Designing a minibinder against a putative toxin

The target is the toxin component of a putative toxin-antitoxin system, or possibly one domain of it: MERNSAMESKIKVKPLSRARIRKIAKDLRRDFCLTNGRIDIIKFIEGVSSILGMDYEYVEDSQLPNKYAETDPLRKIIIIKESVCIRAANGSVRDRFTLAHELGHIVLHSLNNPEVKFCRFDEVIKPYEDIEWQANTFAAEFLVDVEEAKNLTLEEIVEKYGVSQTVAAIQKKNC

The starting binder has 63 residues: MSEEKRRRLAEFERRLGRHKRYIRAFGELVEENPGISRELIELFYRISGRKARELKEFYRSIQ

In silico complex, binder last:
Amino acid sequence: MERNSAMESKIKVKPLSRARIRKIAKDLRRDFCLTNGRIDIIKFIEGVSSILGMDYEYVEDSQLPNKYAETDPLRKIIIIKESVCIRAANGSVRDRFTLAHELGHIVLHSLNNPEVKFCRFDEVIKPYEDIEWQANTFAAEFLVDVEEAKNLTLEEIVEKYGVSQTVAAIQKKNC
Amino acid sequence: MSEEKRRRLAEFERRLGRHKRYIRAFGELVEENPGISRELIELFYRISGRKARELKEFYRSIQ
Repeated sequence: MERNSAMESKIKVKPLSRARIRKIAKDLRRDFCLTNGRIDIIKFIEGVSSILGMDYEYVEDSQLPNKYAETDPLRKIIIIKESVCIRAANGSVRDRFTLAHELGHIVLHSLNNPEVKFCRFDEVIKPYEDIEWQANTFAAEFLVDVEEAKNLTLEEIVEKYGVSQTVAAIQKKNC
Repeated sequence: MSEEKRRRLAEFERRLGRHKRYIRAFGELVEENPGISRELIELFYRISGRKARELKEFYRSIQ
């Protein structure tokens, strides 16, 4: 199964704690008054792209053979495989998370003053300095508000928010 | 029609499509989330108008 492999390089960025990322995600949801439950991530990206100063493009699957989607932070654009768009619009847990992850790169690494540093192979990167950890953390926090979810079981979180058991467990652990 | 003109017209069609999706998606977000502020809606209209004008200018540049 294809993976979004574009971000496997070791990139060190300005540290962001989970608490700070949580606030950013919560503020974004509050700004658009998103209701509890499953976020329609495709509608969100399409409806707020220009307001966020970002763009997006759907491409044929052959144009992105080894990725589900990718973000160009300098151009502030998300390139999305057509099949990913279709599956995410139809509720695919994986594809919805992939798009929230790419949105995280725009929100955290393109629109805010990020400090990007390429690391030597022998350097240890702490989670809160890892660009991919930050994007994954944003995706989880944006899709699942821990204050709303704190009294739910893992199964209830999976169902209510349309996330994987792994994401649900992460959010419940970090309430 | 030149290859460059064809390429630029295709780009115009892509930008126009994104603009139409932007208007539709934002409208649906407002319907689903009635607490969206008047300030955000006014910002949407301002941005939408600017993008429509940019699309018109881009199309004219292709001629």

The target site combines helical residues (Asp31, Phe32 and much of Lys43 to Ile51), a loop (Cys33 to Thr35) and a strand (Asp55 to Tyr58). The binder meets it with two helices and their connecting loop. Every structure and binding effect described here is computed, not measured. Each variant is compared with the parent, the best design up to that point.

1. What does F26L do in the binder's first helix? Prediction: It greatly destabilizes the complex. The parent's Phe26 rests against target Gly47 and Ile51, whereas the variant has no reliable binding pose. Glycine leaves room on a helix surface, which a broad ring probably fills better than leucine.

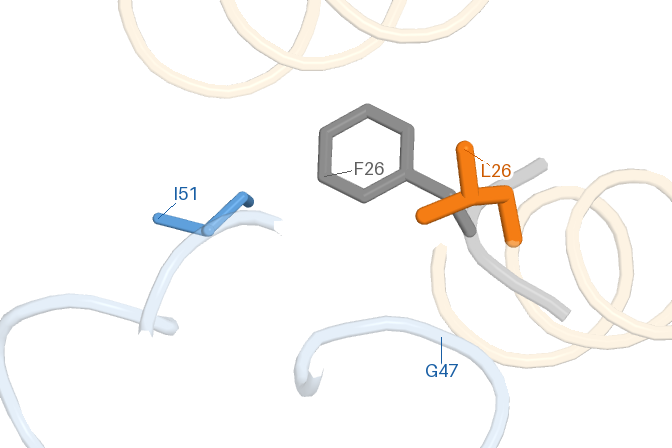
F26L beside target Gly47 and Ile51, with the old side chain gray, the new one orange and target residues blue. In every panel, a dashed line is a polar contact in that particular model; some don't hold up in repeat predictions, and the text doesn't count them.

2. How does G27E, one position along, fare? Prediction: The modelled interaction gets weaker. Neither residue holds a steady contact with the target, so any effect is probably indirect. Binder Arg21 loses its hydrogen bond to target Tyr56, while binder Tyr22 and Ile47 lose their packing on target Gly47 and Ile51, respectively.

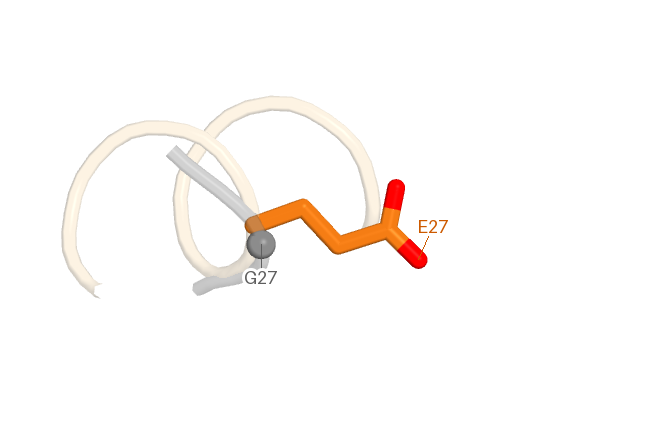
G27E, with no target residue near enough to draw.

3. What happens with R21W in the first helix? Prediction: The variant is a far poorer predicted binder and cannot be placed with confidence. Arg21 lies against target Glu46 and Tyr58 and hydrogen-bonds to Tyr56. A rigid, neutral indole probably cannot replace a flexible cation on this acidic stretch.

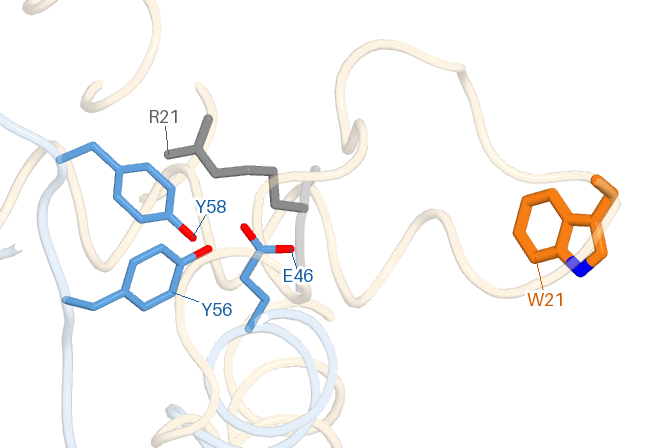
R21W laid onto the parent's pose, with target Glu46, Tyr56 and Tyr58.

4. What is the effect of S48E in the second helix? Prediction: It is expected to enhance affinity, and the variant becomes the parent. Ser48 makes no lasting target contact, but Glu48 hydrogen-bonds to target Ser50, presumably thanks to its longer reach. The first helix also adjusts: Arg21 trades packing on target Glu46 and Tyr58 for packing on Tyr56 and a salt bridge with Asp55. Binder Tyr22 gains target Ser49, while Arg18 stops packing on Tyr56.

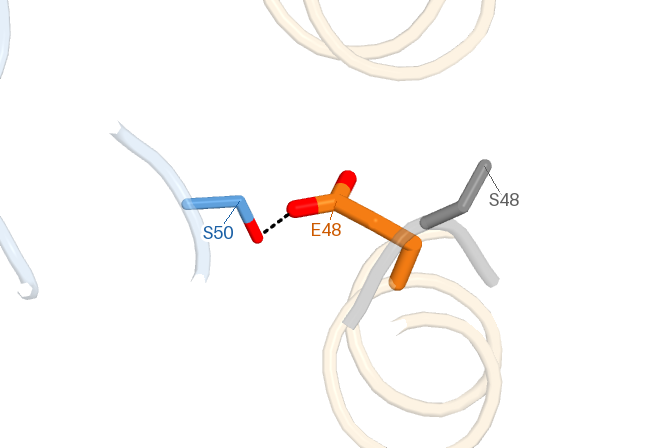
S48E with target Ser50.

5. How does the second helix respond to F44I? Prediction: The calculation strongly disfavors it. Binder Phe44 covers target Ser50 and Ile51, and with isoleucine no dependable pose emerges. Both side chains are hydrophobic, which suggests that shape matters: isoleucine branches next to the backbone and has no flat face.

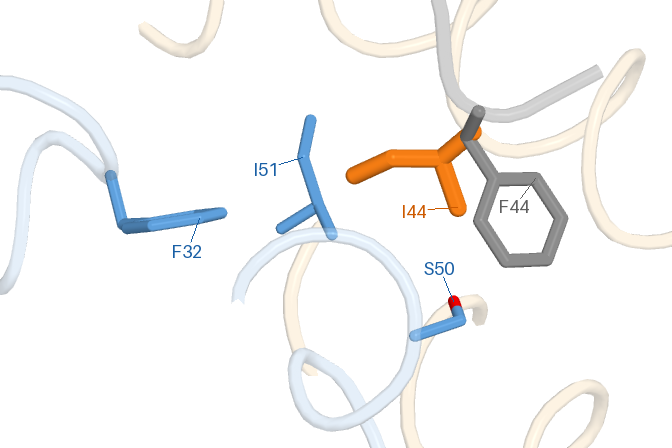
F44I with target Phe32, Ser50 and Ile51.

6. What does F26L do now that the binder carries Glu48? Prediction: Again it sharply destabilizes the complex. Phe26 contacts target Ile51 in this parent, and with leucine the placement is once more uncertain. The ring appears to be needed in both backgrounds.

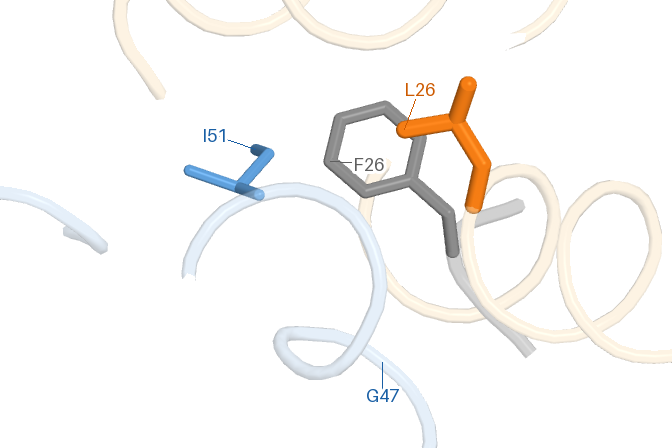
F26L laid onto the parent's pose, with target Gly47 and Ile51.

7. And L29G, late in the first helix? Prediction: The modelled interaction gets much weaker, with no convincing pose. Leu29 nestles against target Phe32, Phe44 and Gly47. Glycine removes that nonpolar filling and may also loosen the binder's helix.

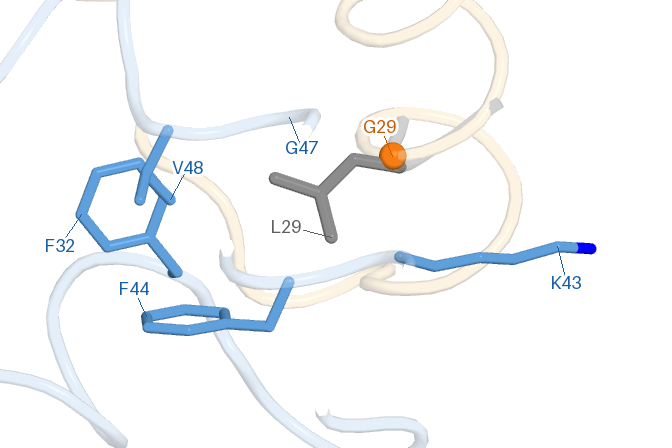
L29G laid onto the parent's pose, with target Phe32, Lys43, Phe44, Gly47 and Val48.

8. What comes of F44N? Prediction: This variant is a poorer predicted binder. Asn44 still touches target Ile51 but gives up Ser50, which binder Ile47 and Lys51 now engage. Binder Arg21 loses its salt bridge to target Asp55, and Tyr22 its hydrogen bond to the target's Met54 backbone. A small amide probably provides less support than a ring.

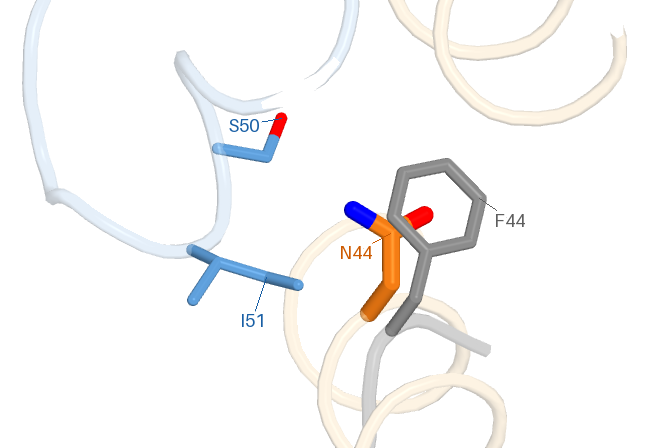
F44N with target Ser50 and Ile51.

9. How does E48L compare with the parent? Prediction: It is expected to reduce affinity. Leucine cannot make the glutamate's hydrogen bond to target Ser50 and finds no steady contact of its own. Binder Arg21 also shifts from target Asp55 and Tyr56 to Glu46. The position seems to need polarity as well as reach.

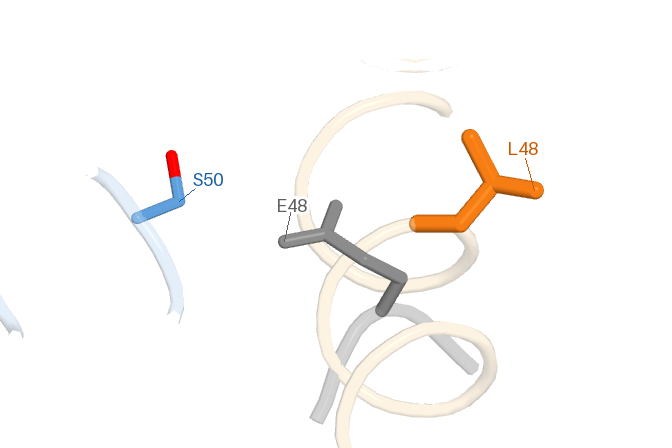
E48L with target Ser50.

10. What follows from Y22R in the first helix? Prediction: It stabilizes the complex and is carried forward with Glu48. Tyr22 lies on target Ser49 and Ser50 and hydrogen-bonds to Asp55 and the Met54 backbone. Arg22 instead forms a salt bridge with Asp55, hydrogen-bonds to Ser50 and leans on Tyr56. Binder Arg21 leaves Asp55 and Tyr56 for Glu46, while Arg18 gains packing and a backbone hydrogen bond with Tyr56. A long cation plausibly suits this spot by pairing with the acid while lying along the ring.

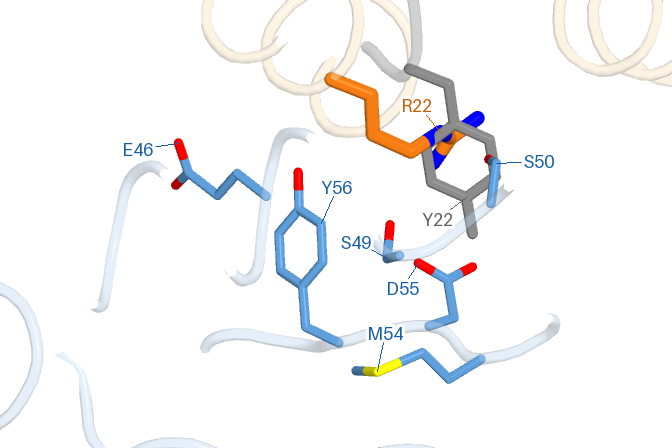
Y22R with target Glu46, Ser49, Ser50, Met54, Asp55 and Tyr56.

11. What about R18V, a helical turn earlier? Prediction: The change is disfavored by the calculation. Val18 retains the packing on target Tyr56 and the hydrogen bond from the binder's own backbone. It loses arginine's salt bridge to Asp55 and its side-chain bond to the Tyr56 backbone, which likely explains the result.

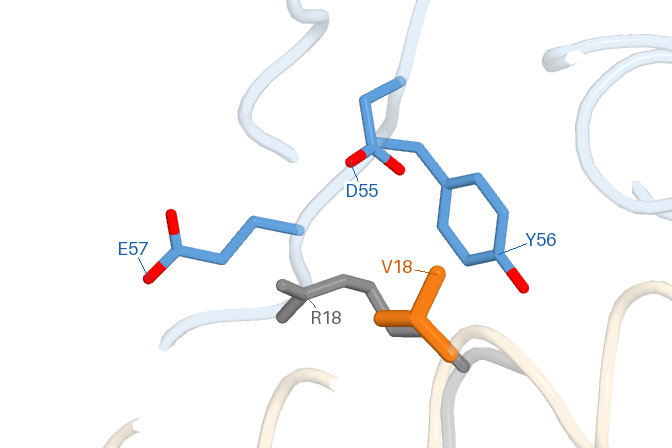
R18V with target Asp55, Tyr56 and Glu57.

12. Where does F44H leave the design? Prediction: Affinity is expected to stay about the same, so the parent is kept. His44 sits against target Ile51 just as the phenylalanine does. A compact, flat ring appears sufficient, even a polar one.

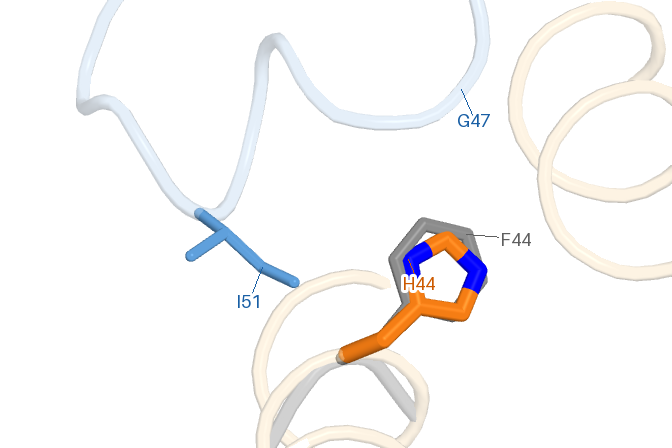
F44H with target Gly47 and Ile51.

13. What does A52L do in the second helix? Prediction: The modelled interaction is essentially unchanged, and Ala52 stays. Neither side chain steadily engages the target, so the added nonpolar bulk apparently contributes nothing to the interface.

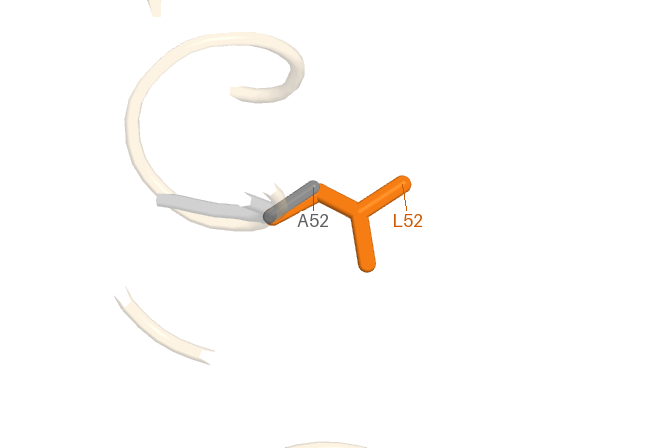
A52L, with no target residue within drawing range.

14. How does I23V fare in the first helix? Prediction: The calculation has no clear preference, and the parent stands. Neither residue makes a persistent target contact. Binder Asn33 loses its hydrogen bond to the backbone of target Thr35, at no evident cost.

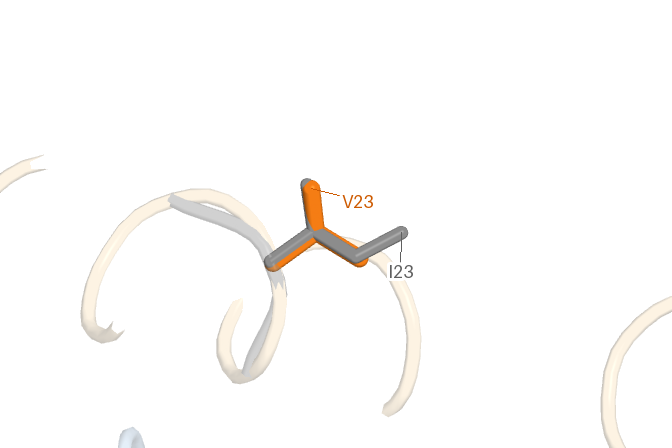
I23V, with no target residue close enough to show.

15. What is the result of R22Q? Prediction: It destabilizes the complex. Gln22 hydrogen-bonds to target Ser49 and Ser50 and still lies on Tyr56, but cannot form the salt bridge with Asp55. Binder Arg21 gains one with target Glu46, while Arg18 loses its backbone bond to Tyr56. Since arginine outperforms both tyrosine and glutamine, its charge is probably what counts.

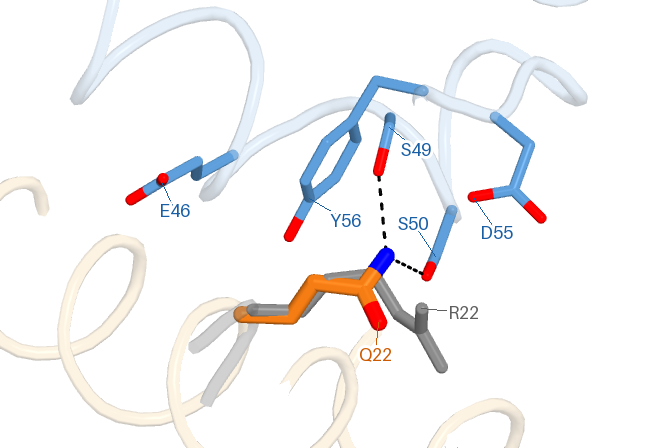
R22Q with target Glu46, Ser49, Ser50, Asp55 and Tyr56.

16. What happens with E32Q at the end of the first helix? Prediction: The variant is a poorer predicted binder. Glu32 packs against target Lys43 and forms a salt bridge with it, whereas Gln32 only grazes target Thr35. The side chains are similar in size, which points to the lost negative charge.

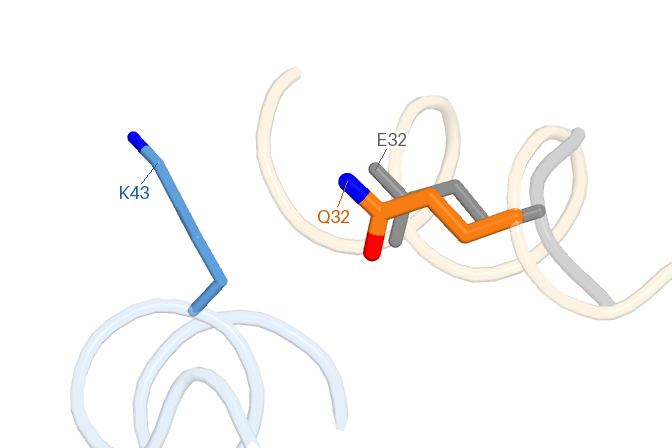
E32Q with target Lys43.

17. How does the interface respond to L29F? Prediction: A large reduction in affinity is expected. In this parent, Leu29 touches target Lys43 and Gly47. Phe29 spreads across target Phe32, Leu34, Phe44, Gly47 and Val48, but binder Arg18 loses its packing and backbone bond with target Tyr56, and Arg21 comes off Glu46. The bulkier ring may displace the helix, so broader local contact need not help.

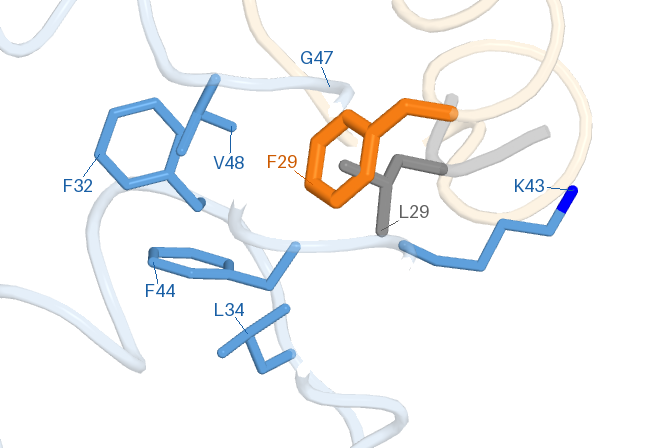
L29F with target Phe32, Leu34, Lys43, Phe44, Gly47 and Val48.

18. What does L40Y do early in the second helix? Prediction: The modelled interaction is about as strong as before, and the change is not kept. Tyr40 preserves leucine's packing on target Phe32 and Ile51 and adds a hydrogen bond and packing with Asp31. Binder Asn33 meanwhile lets go of target Leu34 and Thr35, so gains and losses may cancel.

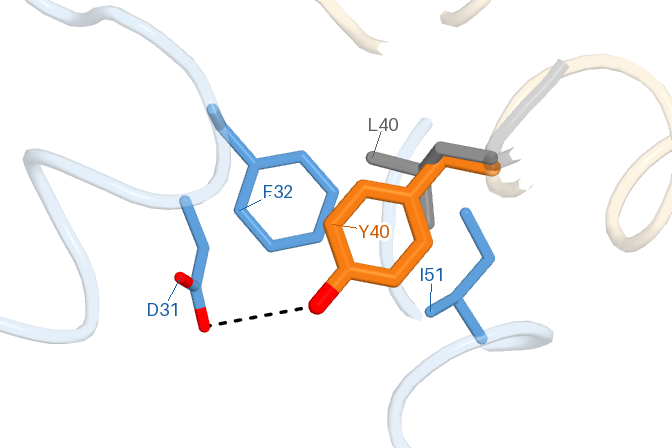
L40Y with target Asp31, Phe32 and Ile51.

19. And F44Y? Prediction: The calculation disfavors it. Tyr44 meets target Ile51 just as phenylalanine does, so the contacts do not explain the difference. Given that histidine is tolerated, the extra length of the hydroxyl is a likelier problem than polarity itself.

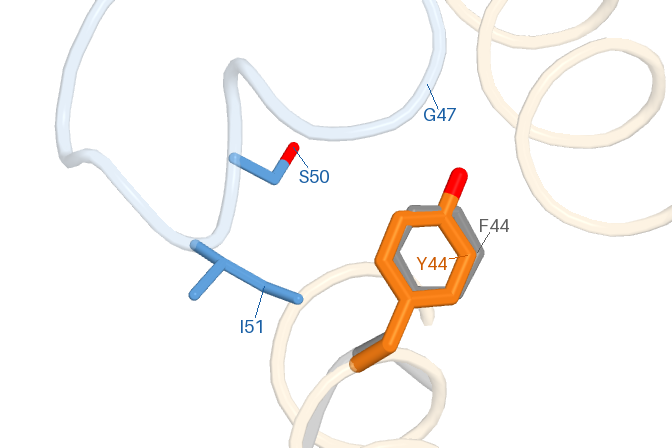
F44Y with target Gly47, Ser50 and Ile51.

The best design combines S48E and Y22R. It has a confidently modelled interface and is a far better predicted binder than the start: MSEEKRRRLAEFERRLGRHKRRIRAFGELVEENPGISRELIELFYRIEGRKARELKEFYRSIQ

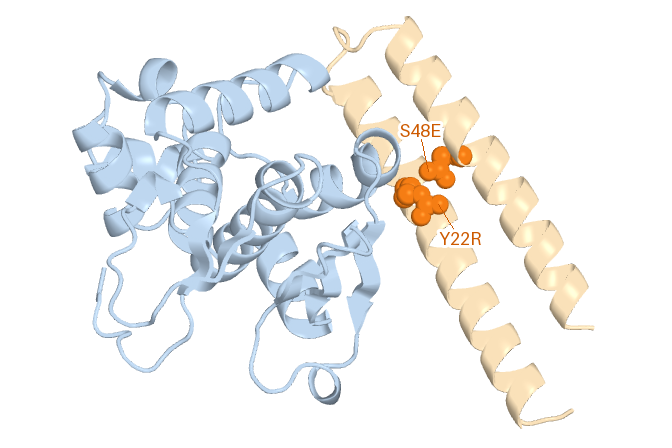
The final complex, with the target pale blue, the binder pale orange and side chains that differ from the start as orange spheres.

The predictions favor a closely fitted nonpolar center over the target helix bearing Gly47 and Ile51. In the binder, that means phenylalanine at 26, leucine at 29 and a compact ring, phenylalanine or histidine, at 44. Position 40 accepts leucine or tyrosine against target Phe32 and Ile51.

Around that center, they favor complementary charges and hydrogen bonds. Binder Arg18 and Arg22 pair with target Asp55 and lie on Tyr56, and Arg21 rests on Glu46 and Tyr58. Binder Glu32 pairs with target Lys43, as does the untested Glu28, while Glu48 reaches target Ser50.

The calculations argue against neutral replacements at binder positions 18, 21, 22, 32 and 48. They also disfavor leucine at 26, glycine or phenylalanine at 29, and isoleucine, asparagine or tyrosine at 44. Away from the contacts, the nonpolar swaps at 23 and 52 make little predicted difference, but glutamate at 27 is best avoided.